Engineer: The target is a thioesterase from Gammaproteobacteria, possibly just one domain of it: MVVHQGVAHPNMCDIMGHMTTRYYVAMFDDASYHFLFKAFGWAGDHAQTEGVGWADVKHVIDYADEVGAGDLLEISAQLEKIGGKSLTVSYSMFNISRNNLAATLQSTSVYFDLTARKAIPITDAMRDQASTYLAPASP

The starting design is a 65-residue minibinder: MRVEVYFKLKGMSNEEFAEFTDDPDPNSPYFTTASQEEDELAKEYKEIYKELRGDDFYNIIIKIS

How does it sit?

Analyst: Its first strand pairs with the target strand running from Val57 to Tyr63. Its second helix lies against the target helix bearing Arg22, Val25 and Asp29, while binder Phe20 covers a patch around target Val110. All structures here are computed rather than measured, as is every verdict on whether a change strengthens binding, weakens it or leaves it alone. Each step is compared with the baseline, the best design so far.

Engineer: What happens with isoleucine 48 to aspartate and tyrosine 58 to isoleucine in the binder?

Analyst: Predicted binding is about the same, so the baseline stays. On the second helix, Asp48 gives up packing against target Val25 but forms a salt bridge with Arg22. On the second strand, Ile58 loses the tyrosine's contacts with target Ala55 and Asp56. The new charge pair may offset those losses.

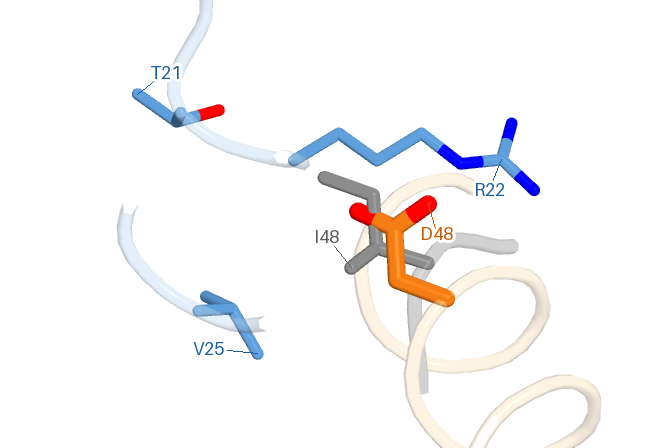
Isoleucine 48 to aspartate beside target Thr21, Arg22 and Val25, with the old side chain gray, the new one orange and target residues blue. Each close-up shows one of several predicted models, with close polar atoms joined by dashes; the discussion ignores those that don't recur across predictions.

Engineer: And arginine 2 to lysine, valine 3 to serine, tyrosine 6 to arginine and leucine 9 to glycine?

Analyst: Predicted binding is far weaker, with no reliable placement for the binder. All four lie in the pairing strand, where they engaged target Asp62, Ile61, Lys58 and the Ala55–Phe112 patch, respectively. Glycine removes a hydrophobic side chain, and Arg6 might repel target Lys58, but neither can be singled out.

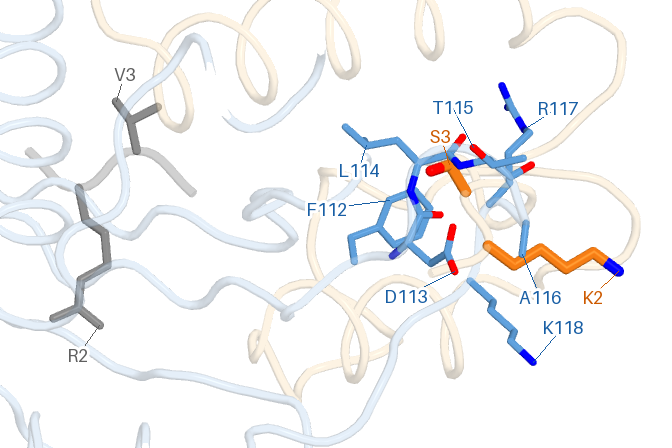
Arginine 2 to lysine and valine 3 to serine, overlaid on the earlier pose, with target Phe112 through Lys118.

Engineer: What about tyrosine 45 to serine with leucine 52 to arginine?

Analyst: There is little difference in predicted binding, and neither is kept. Both sit on the second helix. Ser45 loses contact with target Thr21 and Tyr63, including a hydrogen bond to the latter. Arg52 leaves target Val25, stays against Ala26 and adds a salt bridge to Asp29, possibly compensating.

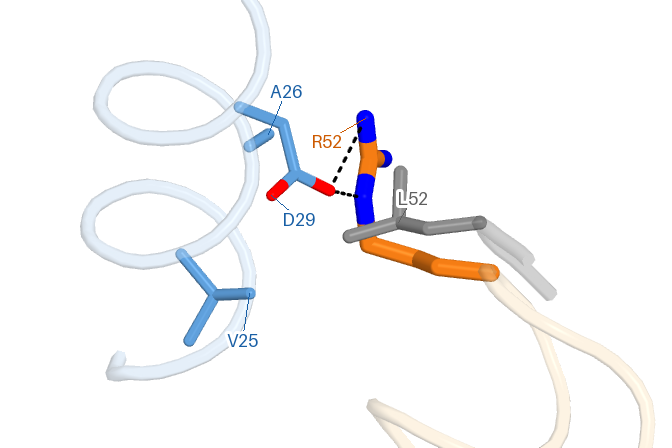
Leucine 52 to arginine near target Val25, Ala26 and Asp29.

Engineer: Suppose we take valine 5 to alanine, phenylalanine 7 to proline, leucine 9 to glutamine and tyrosine 49 to glutamate.

Analyst: Modelled binding becomes much weaker, and the pose is uncertain. Binder Val5, Phe7 and Tyr49 all packed against target His59, and Leu9 against Ala55 and Phe112. Proline also lacks the backbone NH used in strand pairing, so it could disrupt the link to target Val57, though all four changes are suspects.

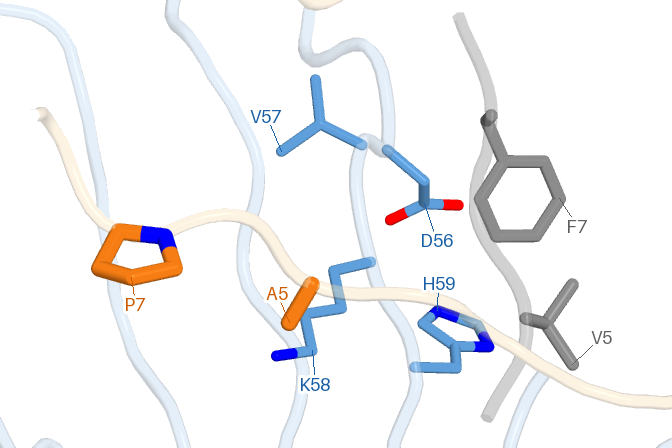
Phenylalanine 7 to proline and valine 5 to alanine, superimposed on the earlier pose beside target Asp56 through His59.

Engineer: How do phenylalanine 20 to valine and phenylalanine 57 to leucine fare?

Analyst: They leave predicted binding roughly level, and the baseline stands. On the first helix, Val20 keeps target Val110 and reaches Val57, but loses Lys85, Ser86 and Ala119. Loop residue Leu57 only grazes target Arg117, where phenylalanine rested on Leu114. Smaller hydrophobic groups seem tolerable here.

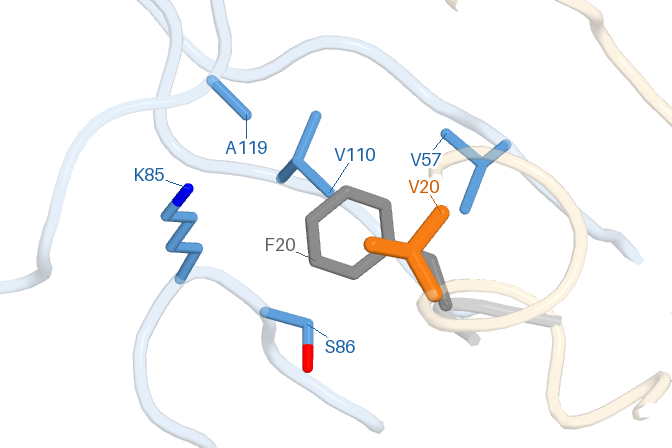
Phenylalanine 20 to valine among target Val57, Lys85, Ser86, Val110 and Ala119.

Engineer: And methionine 1 to tryptophan with tyrosine 58 to histidine?

Analyst: Predicted binding hardly moves, so these are set aside. At the start of the strand, Trp1 keeps methionine's packing and backbone hydrogen bond with target Tyr63. His58 has no lasting target contact, again suggesting that the binder's Tyr58 contributes little.

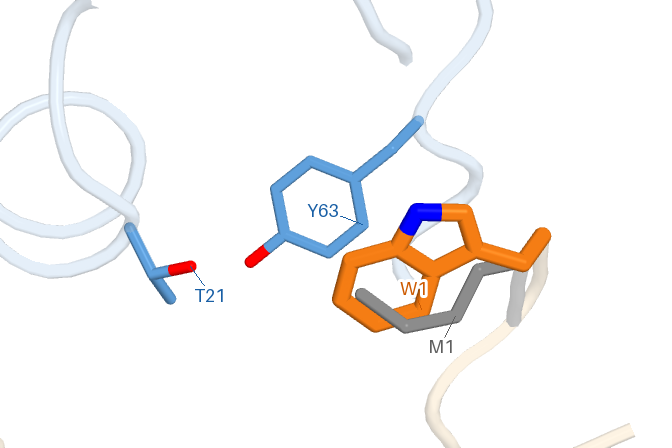
Methionine 1 to tryptophan with target Thr21 and Tyr63.

Engineer: What does arginine 2 to glutamine do alone?

Analyst: Binding is predicted to hold steady, and the baseline remains. Gln2 still packs against target Val60 but loses the salt bridge to Asp62. That charge pair appears dispensable, perhaps because water competes for it.

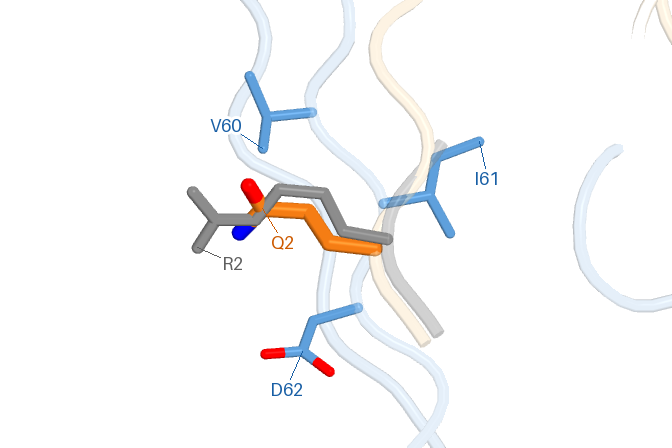
Arginine 2 to glutamine beside target Val60, Ile61 and Asp62.

Engineer: Then arginine 2 to isoleucine with leucine 52 to arginine?

Analyst: Predicted binding is essentially unchanged, so neither carries forward. Ile2 touches target Asp62 but cannot pair with its charge. Arg52 forms salt bridges with both Asp29 and Asp30 on the target helix. Added charge pairs evidently don't guarantee a net gain.

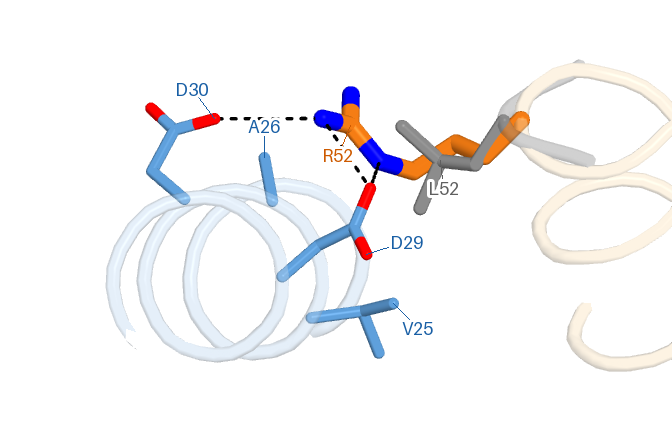
Leucine 52 to arginine near target Val25, Ala26, Asp29 and Asp30.

Engineer: What about glutamate 16 to arginine?

Analyst: Predicted binding is far weaker, and no dependable pose emerges. Glu16, on the binder's first helix, only brushed target Ala119, so its contacts don't explain this. Reversing the charge might disturb the binder's fold or its broader electrostatic fit to the target.

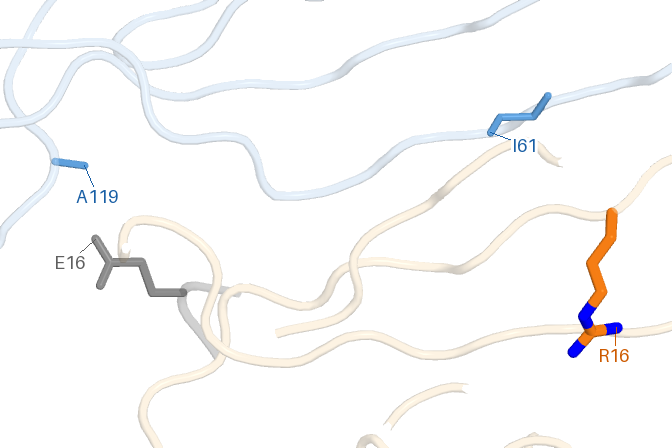
Glutamate 16 to arginine, placed on the earlier pose, with target Ile61 and Ala119.

Engineer: How about phenylalanine 7 to glutamine with leucine 52 to arginine?

Analyst: Predicted binding is stronger, and this becomes the baseline. Gln7 keeps the strand pairing with target Val57, stops packing against Lys58 and His59, and adds a hydrogen bond to Asp56's backbone. Arg52 pairs with target Asp29, and binder Phe17 now rests on Val57. Arg52 brought no net gain in its earlier combinations, which hints at position 7, but neither change is isolated.

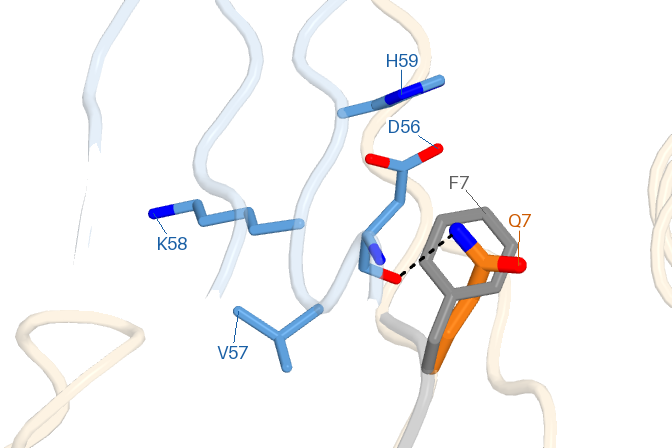
Phenylalanine 7 to glutamine beside target Asp56, Val57, Lys58 and His59.

Engineer: And from there, glutamine 7 to leucine?

Analyst: This gives stronger predicted binding and a new baseline. Leu7 retains the packing against target Asp56 and Val57 and the backbone pairing. Glutamine's extra hydrogen bond goes, as does binder Tyr58's contact with target Ala55. A medium-sized hydrophobic side chain probably suits Val57's nonpolar surface and costs less to bury than an amide.

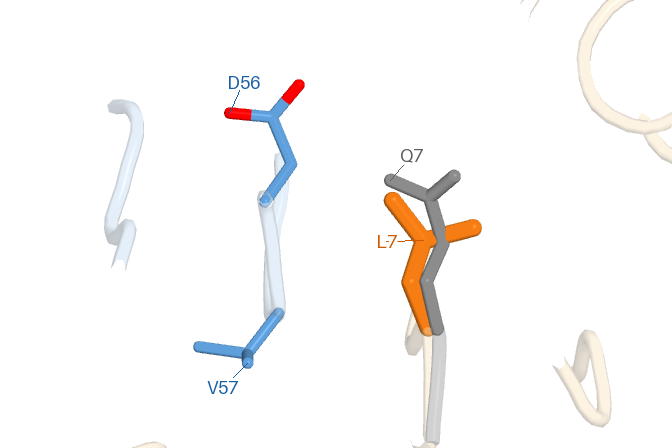
Glutamine 7 to leucine against target Asp56 and Val57.

Engineer: What comes of phenylalanine 17 to tyrosine and lysine 50 to leucine?

Analyst: Predicted binding is comparable, so the baseline holds. Tyr17, on the first helix, still packs against target Val57, and its hydroxyl allows a hydrogen bond to that residue's backbone. Position 50, on the second helix, has no persistent target contact either way. The added bond brings no evident benefit in this pair.

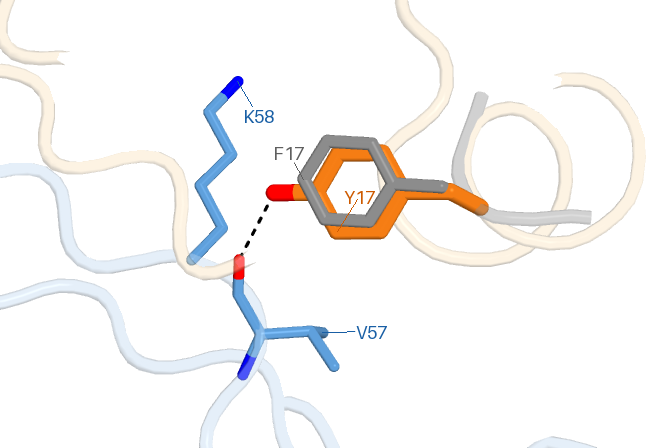
Phenylalanine 17 to tyrosine near target Val57 and Lys58.

Engineer: And glutamate 4 to glycine with threonine 21 to glutamine?

Analyst: Much weaker binding is predicted, without a trustworthy pose. In the baseline, Glu4 forms a salt bridge with target Lys58 and packs against Val60, while binder Thr21 sits against Val57 and Lys58. Glycine could loosen the strand, and the longer glutamine could crowd that spot. Either or both may be responsible.

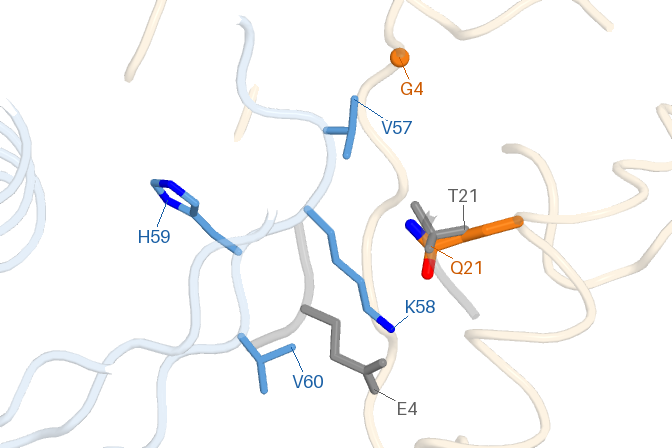
Threonine 21 to glutamine and glutamate 4 to glycine, overlaid on the earlier pose beside target Val57 through Val60.

Engineer: What about leucine 7 to phenylalanine, glutamate 44 to serine, arginine 52 to asparagine and phenylalanine 57 to leucine?

Analyst: The predicted binding is weaker, so they are dropped. Phe7 reaches target Lys58 and His59 again, but binder Phe17 loses Val57, suggesting the rings compete for room. Ser44 loses a hydrogen bond to target Thr21, Asn52 trades the Asp29 salt bridge for a hydrogen bond, and Leu57 scarcely reaches target Arg117. The blame can't be apportioned.

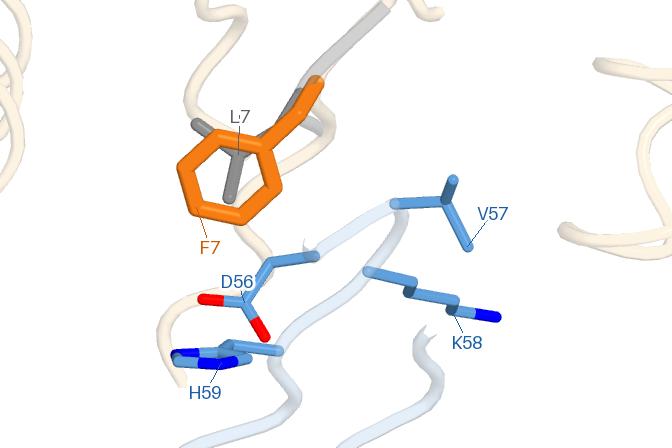
Leucine 7 to phenylalanine beside target Asp56 through His59.

Engineer: Next, phenylalanine 17 to tyrosine, aspartate 23 to isoleucine, tyrosine 30 to isoleucine and phenylalanine 31 to serine?

Analyst: Binding is predicted to be stronger, and all four enter the baseline. Tyr17 again hydrogen-bonds to target Val57's backbone. The other three lie in a binder loop with no stable target contact before or after. Since Tyr17 gave no gain alongside Leu50, the loop may help by shaping the binder, but the contacts can't establish that.

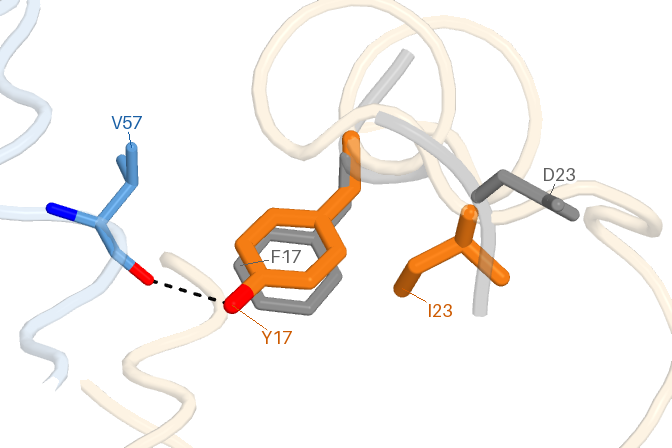
Phenylalanine 17 to tyrosine and aspartate 23 to isoleucine, with target Val57.

Engineer: What does asparagine 27 to glutamate do in that loop?

Analyst: It makes predicted binding weaker and is not kept. Neither residue holds a target contact, so the interface offers no explanation. Asparagine often stabilizes turns, and glutamate might disturb the loop's shape.

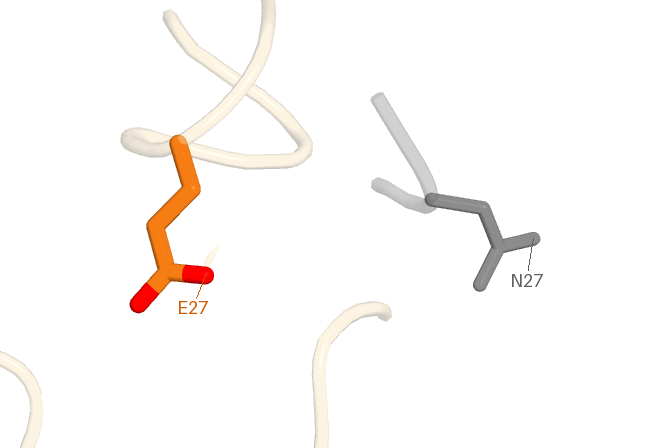
Asparagine 27 to glutamate, with the old binder overlaid on the new pose and no target residue close enough to draw.

Engineer: And methionine 1 to glutamate, glutamate 4 to leucine, leucine 7 to glutamine and arginine 52 to tyrosine?

Analyst: Predicted binding turns far weaker, with no convincing pose. The first three replace strand residues that packed against target Tyr63, Val60 and Val57, respectively. Tyr52 cannot keep the salt bridge to target Asp29. Glutamine already fared worse than leucine at position 7, but it supported a pose then, so the other changes probably contribute.

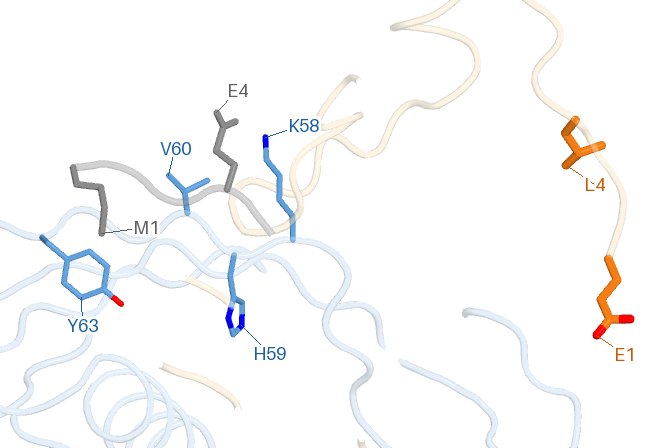
Methionine 1 to glutamate and glutamate 4 to leucine, superimposed on the earlier pose with target Lys58, His59, Val60 and Tyr63.

Engineer: How about tyrosine 17 to phenylalanine, arginine 52 to lysine, phenylalanine 57 to leucine and isoleucine 60 to valine?

Analyst: Modelled binding is much weaker, and the binder's placement is unreliable. Phe17 lacks the hydroxyl that bonded to target Val57, Lys52 alters the group facing Asp29, and Leu57 removes a ring from Arg117. Ile60, on the second strand, had no regular target contact. The changes are conservative, and Phe17 and Leu57 were tolerated earlier, so the contacts don't account for so large a loss.

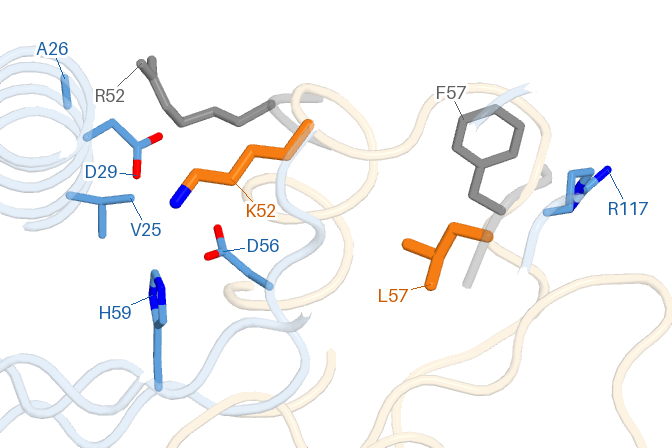
Arginine 52 to lysine and phenylalanine 57 to leucine, placed on the earlier pose with target Val25, Ala26, Asp29, Asp56, His59 and Arg117.

Engineer: And aspartate 55 to glutamate?

Analyst: Predicted binding stays about level, and the baseline is retained. This binder loop position keeps its charge and has no sustained target contact with either side chain.

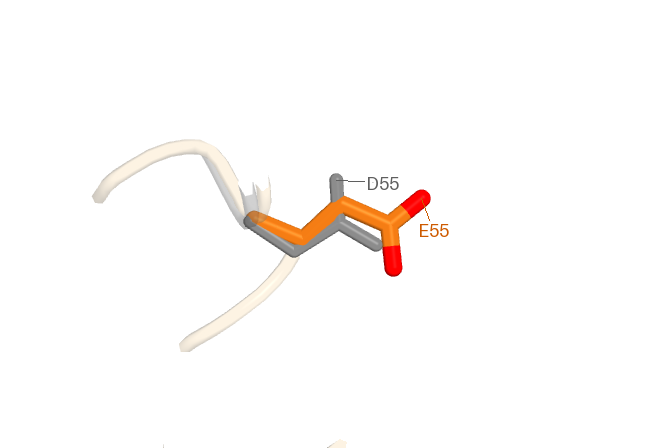
Aspartate 55 to glutamate, with no target residue near enough to show.

Engineer: Which design comes out best overall?

Analyst: The one carrying Leu7, Tyr17, Ile23, Ile30, Ser31 and Arg52. Its interface is confidently modelled, and its predicted binding is far stronger than the starting design's: MRVEVYLKLKGMSNEEYAEFTDIPDPNSPISTTASQEEDELAKEYKEIYKERRGDDFYNIIIKIS

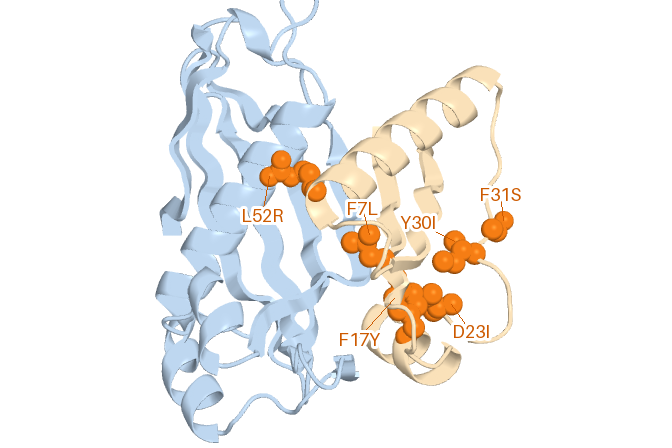
The final complex, with the target pale blue, the binder pale orange and side chains that differ from the start as orange spheres.

Engineer: So what does this target want from a binder?

Analyst: The predictions favor a strand whose residues 1, 3, 5 and 7 pair through their backbones with target Tyr63, Ile61, His59 and Val57. The clearest side-chain preference is for medium-sized, hydrophobic leucine at binder position 7. Around it, the best design puts Leu9 against target Ala55 and Phe112, Tyr17 and compact Thr21 against Val57, and a hydrophobic residue at position 20 against Val110.

On the binder's second helix, Ile48 and Tyr49 cover target Val25, while charges are matched: Glu51 to target Arg22, and Arg52 and Arg53 to Asp29. Binder positions 2 and 58 appear more forgiving.

The predictions argue against arginine at binder position 16 and glutamate at 27, despite little or no direct contact there. They also caution against glycine or proline in the pairing strand and against changing several of its side chains together, although that evidence comes only from combined changes.